Engineer: The target is a GIY-YIG domain-containing protein from Gammaproteobacteria. Its site is largely a helix that mixes tyrosines and alanines with lysine, arginine and glutamate. How does a binder cover the rings and methyl groups while accommodating the charges beside them?

The target sequence is: MFGEVGFSPWVNWESRTEVIGRKQPGVYFIARSKKEPEDFRVNNGSIIYIGETTNQTLGDRLRQFNTSAFNVKPGHSGGNTFRTTMSHDTDASMLWVSACPVEMGEVYTAAYIKYLERRLIWEYVCTYGCLPPCNTQ

The starting design, a 94-residue minibinder, is: MPGLSPEERQEFLRRFSAAIDAARARLEASEDPLEKVVYLLEFAAFLREASEPSLDAIEERIRERREQARREGKQDHADVEDVFERIVREEKAR

Analyst: All the structures and binding outcomes here are computed, and none is measured. At the start, the binder's second helix lies against target Ala111, Lys114 and Tyr115. Its fourth helix meets target Met104, Tyr108, Tyr112 and Tyr115, and salt bridges reach target Arg119 and Glu123.

Engineer: What happens when the binder carries L34V/K36R/L40S/L41F?

Analyst: Computed binding goes down sharply, so the starting design stays. In the original second helix, Leu34 grazes target Lys114 and Arg118, Lys36 and Leu40 rest on target Ala111, and Leu40 and Leu41 cover target Tyr115. The mutant cannot be placed reliably. A small polar serine may leave that nonpolar patch uncovered, but the four mutations cannot be separated.

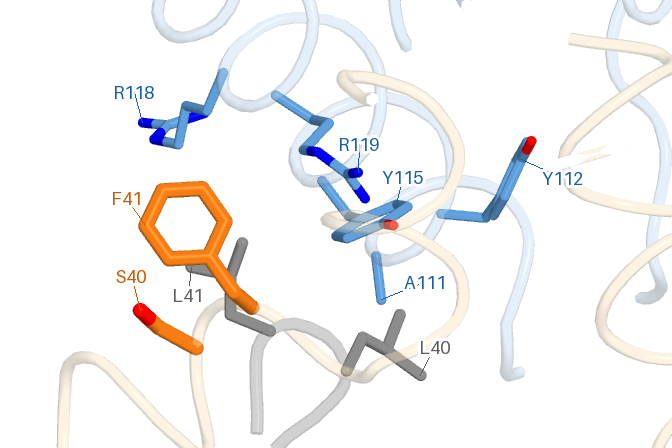
L41F and L40S are overlaid on the earlier pose near target Ala111, Tyr112 and Tyr115, with old side chains gray, new ones orange and target residues blue. Here and below, any dashes link polar atoms that lie close in one sampled model; a bond that most other predictions lack is treated as absent in the text.

Engineer: And A44L, also in the second helix?

Analyst: It is expected to be a much stronger binder and becomes the best design so far. Binder Ala44 hardly reaches target Tyr115 and Arg119, whereas leucine lies against both. The longer side chain probably fills space beside the ring and the arginine's hydrocarbon stem.

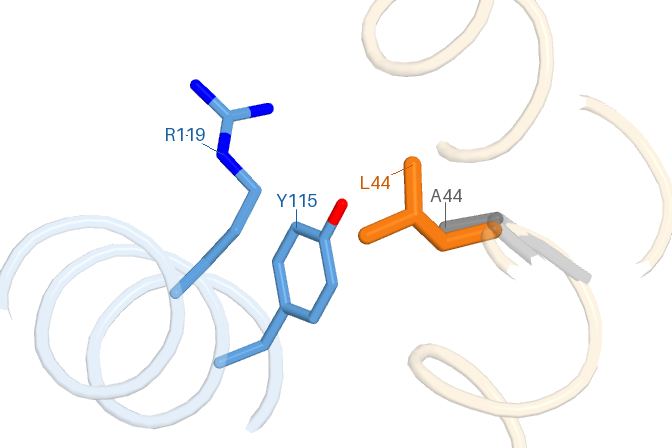
A44L is shown with target Tyr115 and Arg119.

Engineer: What does A57L/V80A do on top of that?

Analyst: It is predicted to stabilize the complex, and both mutations are carried forward. Binder position 57, in the third helix, has no lasting target contact as either residue. Position 80, in the fourth, touches target Tyr108 before and after, so the smaller alanine may let that ring settle more comfortably. This pair alone cannot assign the credit.

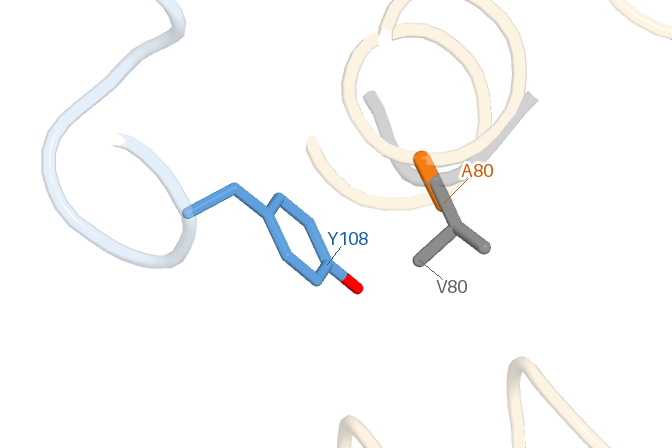
V80A is shown beside target Tyr108.

Engineer: How does V37I fare?

Analyst: It is expected to be a far weaker binder and is set aside. In the binder's second helix, isoleucine keeps valine's contacts with target Lys114 and Tyr115 and adds Arg118. Meanwhile binder Pro33 loses its packing against target Ala110, as does binder Glu90 against target Arg119. The extra bulk may shift the fit in this particular background.

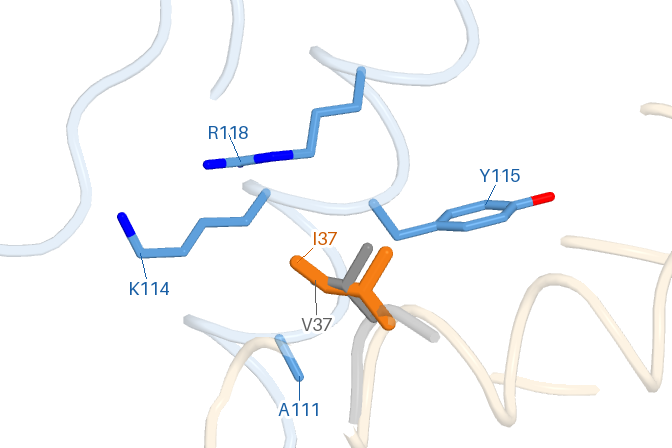
V37I is shown among target Ala111, Lys114, Tyr115 and Arg118.

Engineer: What about L44A/R48L/A80V/R86E?

Analyst: Computed binding drops steeply, and the mutant is not kept. It reverses two earlier mutations, removes the salt bridge from binder Arg48 to target Glu123, and replaces binder Arg86, which lies on target Met104 and hydrogen-bonds to target Tyr112. No dependable arrangement emerges for the complex, and any of these changes could contribute.

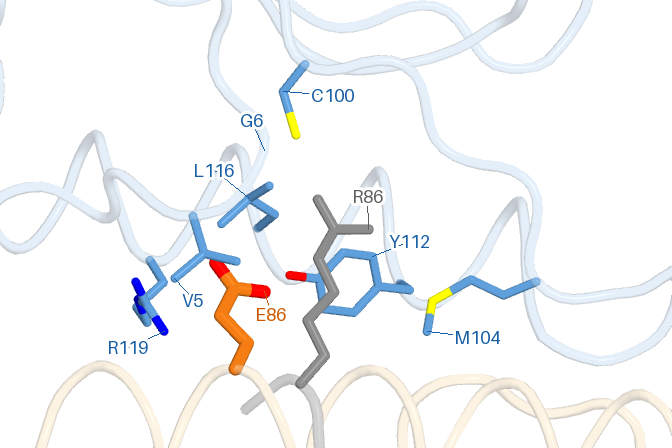
R86E is overlaid on the earlier pose near target Val5, Met104 and Tyr112.

Engineer: What does R61E do?

Analyst: Computed binding is essentially unchanged, and the best design so far keeps Arg61. Neither residue at this third-helix position holds a contact with the target, which probably explains why reversing the charge matters so little.

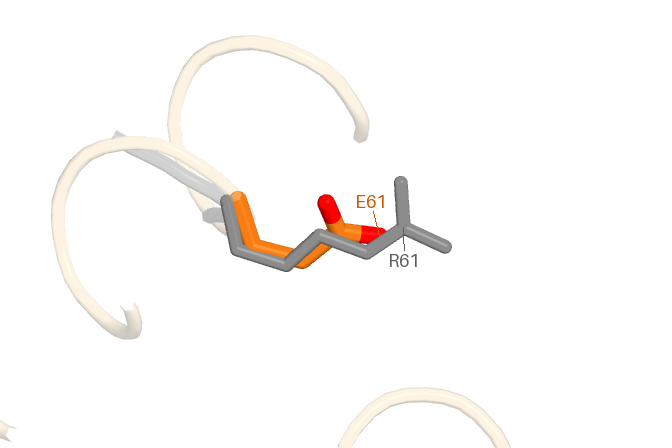
R61E is shown with no target residue close enough to draw.

Engineer: And E28L/K36R/R48W/E90I?

Analyst: The set is predicted to destabilize the complex greatly and is dropped. Binder position 28 only brushes target Tyr108 either way. Binder Arg36 keeps lysine's contact with target Ala111 and adds a hydrogen bond to the backbone of target Val107. Binder Trp48 lies on target Trp122 but gives up the bridge to Glu123. Binder Ile90 touches target Met1 and Val5 but lacks glutamate's hydrogen bond to target Tyr112 and bridge to Arg119. The lost polar pairings plausibly outweigh the gains, though no single mutation is isolated.

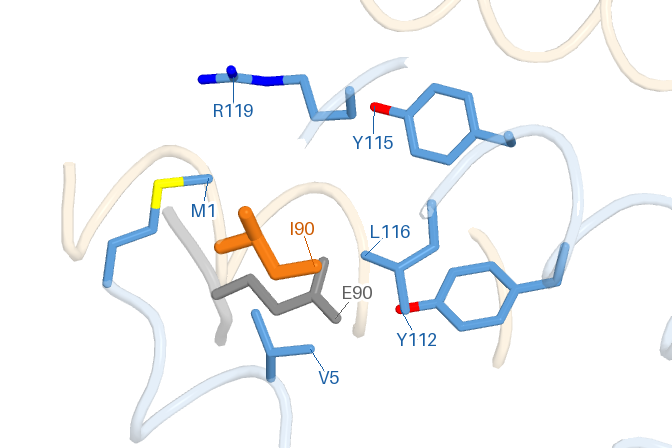
E90I is shown with target Met1, Val5, Tyr112 and Arg119.

Engineer: What about A80V by itself?

Analyst: Computed binding goes down, so Ala80 stays. Both side chains touch target Tyr108, but with valine, binder Leu27 loses that ring while binder Lys36 gains it. Because binder Leu57 is still present, this isolates a preference for alanine at position 80, probably because space beside the ring is tight.

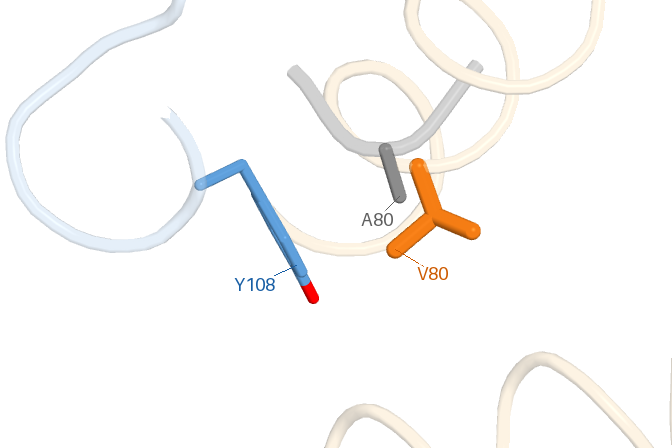
A80V is shown next to target Tyr108.

Engineer: How does I87A turn out?

Analyst: A much weaker binder is expected, and Ile87 is retained. This fourth-helix isoleucine sits against target Tyr115, and with alanine the binder has no trustworthy placement. As the only change, it suggests that nonpolar bulk here helps anchor the interface.

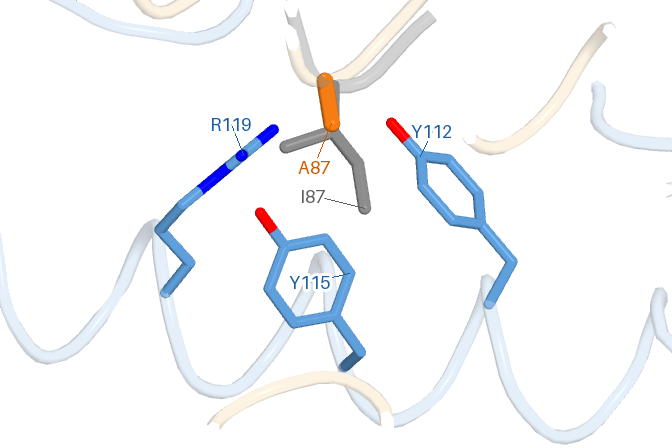
I87A is shown with target Tyr112, Tyr115 and Arg119.

Engineer: And V83T/R86E/I87A/R94Q?

Analyst: Computed binding falls a long way, and none of these is kept. Beforehand, binder Val83 covers target Met104 and Tyr108, binder Arg86 and Ile87 meet target Tyr112 and Tyr115 respectively, and the binder's terminal Arg94 skims target Glu123. The mutant's contacts are too uncertain to describe. I87A is very damaging alone, so this says little about the other three.

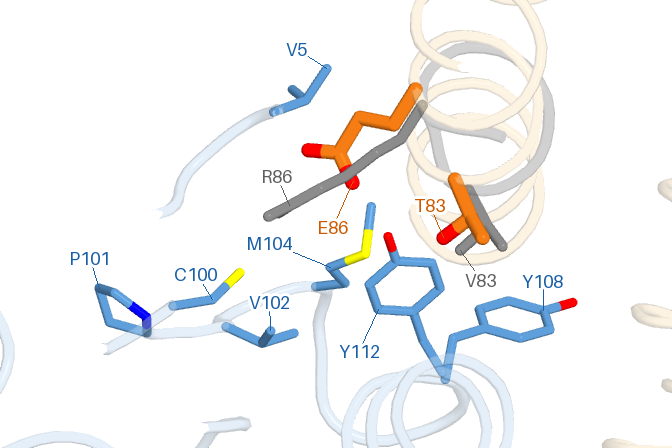
R86E and V83T are overlaid on the earlier pose near target Met104, Tyr108 and Tyr112.

Engineer: What comes of R48F/R89Q?

Analyst: The pair is predicted to destabilize the complex severely and is discarded. Binder Arg48 bridges to target Glu123, despite the like charge of target Arg119 nearby, while binder Arg89 scarcely meets target Val5. Phenylalanine cannot form that bridge, which is a plausible cause, but the mutant has no clear binding geometry and two residues change together.

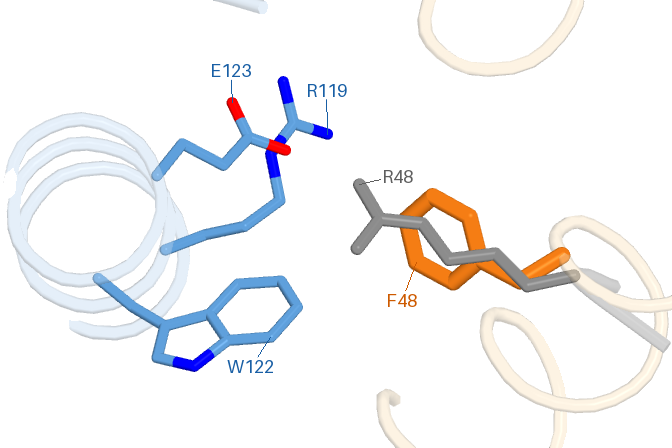
R48F is overlaid on the earlier pose beside target Arg119, Trp122 and Glu123.

Engineer: What about V37I/L44A?

Analyst: It is expected to be a weaker binder, so the best design so far stands. Binder Ile37 again adds target Arg118. Binder Ala44 keeps target Tyr115 but loses Arg119, and the bridge from binder Arg48 to target Glu123 disappears. The setback is milder than with V37I alone, even though a helpful leucine is removed, so these effects do not seem to add simply.

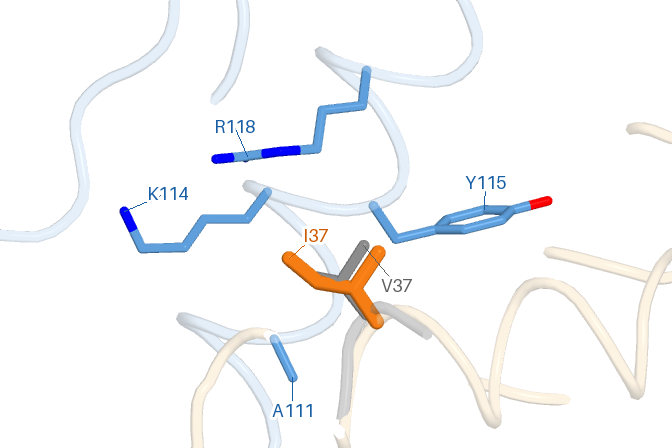
V37I is shown facing target Ala111, Lys114, Tyr115 and Arg118.

Engineer: How does R86Y/I87V fare?

Analyst: Computed binding goes down steeply, and neither mutation is kept. Tyrosine replaces the flexible, charged binder arginine that lies on target Met104 and hydrogen-bonds to Tyr112, while valine shortens the side chain resting on target Tyr115. Either could disturb the fourth helix's fit, but the mutant's placement is too uncertain to tell.

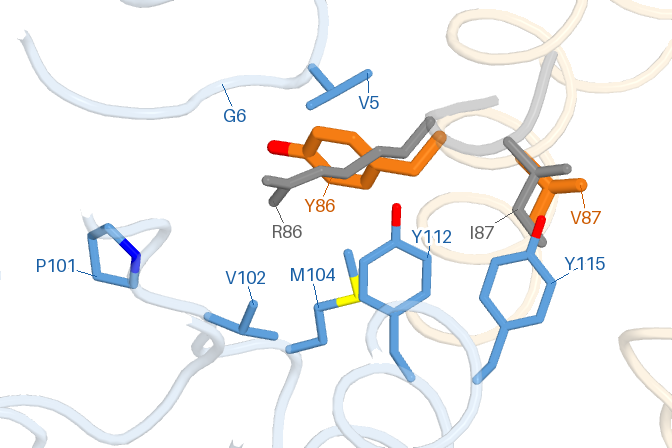
R86Y and I87V are shown with target Met104, Tyr112 and Tyr115.

Engineer: And E28R/P33L/V37I/R89E?

Analyst: Computed binding goes up, and all four mutations enter the best design so far. In the binder's second helix, Leu33 keeps proline's contacts with target Ala110 and Lys114 and adds Ala111, while binder Ile37 again reaches target Arg118. Binder positions 28 and 89 remain at the fringe. Elsewhere, binder Leu40 gains target Ala111 and Tyr112, and binder Asp76 gains a hydrogen bond to target Tyr108. Replacing proline may let the helix accommodate isoleucine, but nothing isolates that explanation.

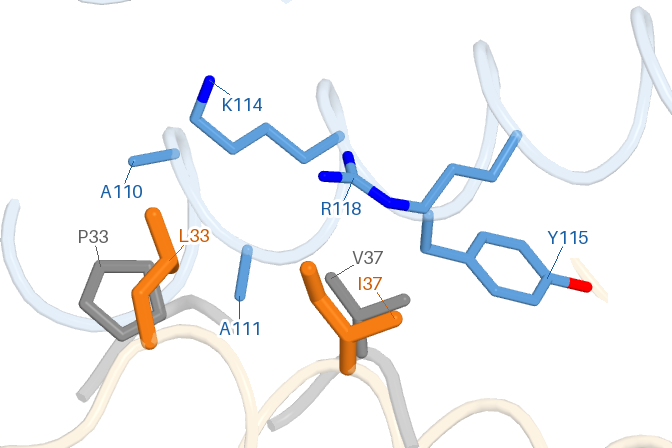
V37I and P33L are shown with target Ala110, Ala111, Lys114, Tyr115 and Arg118.

Engineer: What does L27S/L33Y do?

Analyst: It is expected to be a far weaker binder, so both leucines stay. In the binder's first helix, Ser27 loses leucine's contact with target Tyr108. Binder Tyr33 keeps target Ala110 and Lys114 but misses Ala111. Binder Leu40 also leaves target Ala111, and binder Asp76 leaves target Tyr108. Both patches seem less well covered, and either mutation could be responsible.

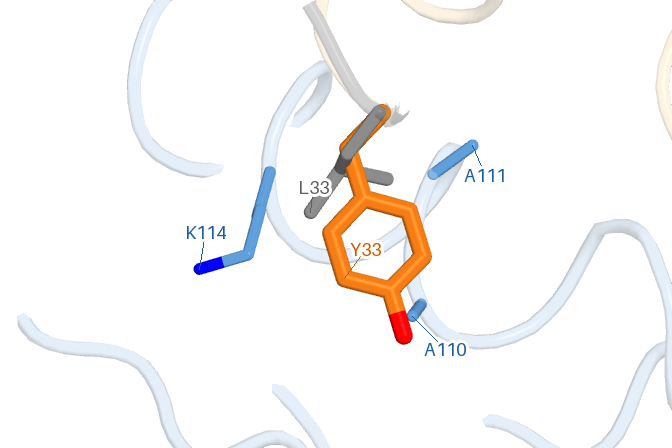
L33Y is shown beside target Ala110, Ala111 and Lys114.

Engineer: What about D76L?

Analyst: This mutation is predicted to destabilize the complex greatly and is dropped. Binder Asp76, in the fourth helix, lies against target Tyr108 and hydrogen-bonds to it. Leucine touches target Val107 instead, and binder Asp79 loses target Met104 and Gly105. The tyrosine's hydroxyl probably favors a polar partner here.

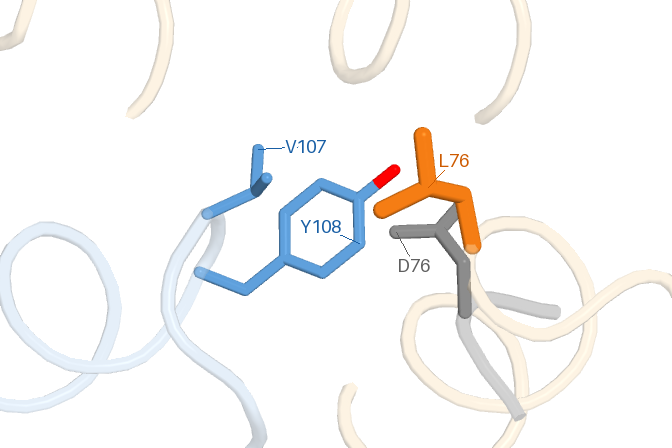
D76L is shown with target Val107 and Tyr108.

Engineer: And L27F/L40V?

Analyst: Computed binding falls sharply, and the mutant is set aside. Binder Leu27 rests on target Tyr108, and binder Leu40 spans target Ala111, Tyr112 and Tyr115. Phenylalanine might crowd the first spot and valine underfill the second, but with no reliable arrangement for the mutant, both are guesses.

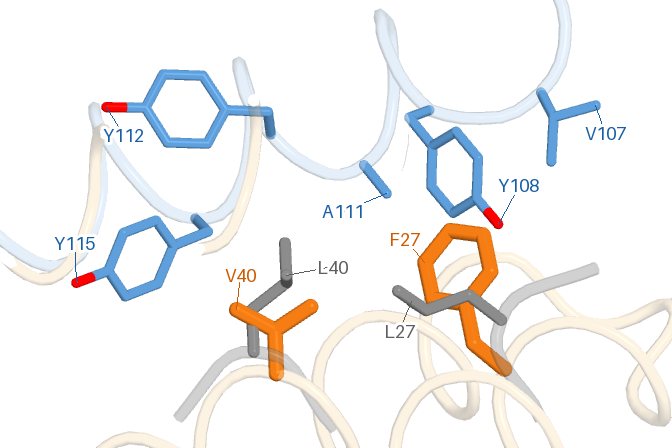
L27F and L40V are shown with target Tyr108, Ala111, Tyr112 and Tyr115.

Engineer: Which design is best overall?

Analyst: The one carrying E28R/P33L/V37I/A44L/A57L/V80A/R89E. It is expected to be a much stronger binder than the start, and its interface is predicted with confidence.

Its sequence is: MPGLSPEERQEFLRRFSAAIDAARARLRASEDLLEKIVYLLEFLAFLREASEPSLDLIEERIRERREQARREGKQDHADAEDVFERIVEEEKAR

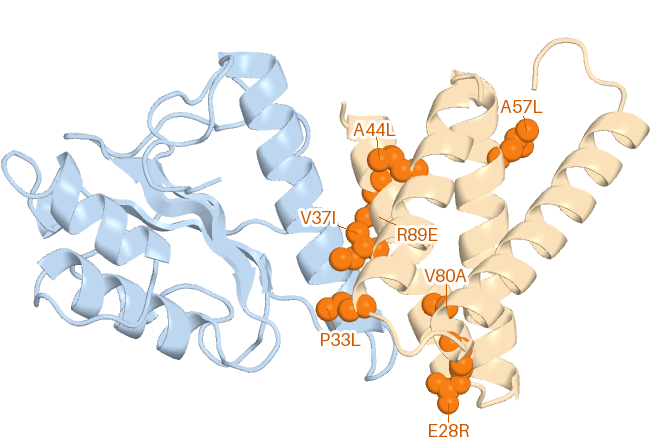
The whole final complex has the target in pale blue and the binder in pale orange, with side chains that differ from the start as orange spheres.

Engineer: What does this target want from a binder?

Analyst: The predictions favor aliphatic cover for its tyrosines. Binder Leu40, Leu41, Leu44 and Ile87 surround target Tyr115, while binder Leu27, Val83 and a small Ala80 meet target Tyr108. Binder Leu33 covers target Ala110 and Ala111, and isoleucine at binder position 37 is favored only in the combination that includes that leucine.

They also favor polar partners around this core: binder Asp76 for target Tyr108, binder Glu90 for target Tyr112 and Arg119, and binder Arg48 for target Glu123, though the last two change only alongside other mutations. They argue against alanine at binder positions 44 and 87, valine at 80, and trading those polar partners for nonpolar bulk.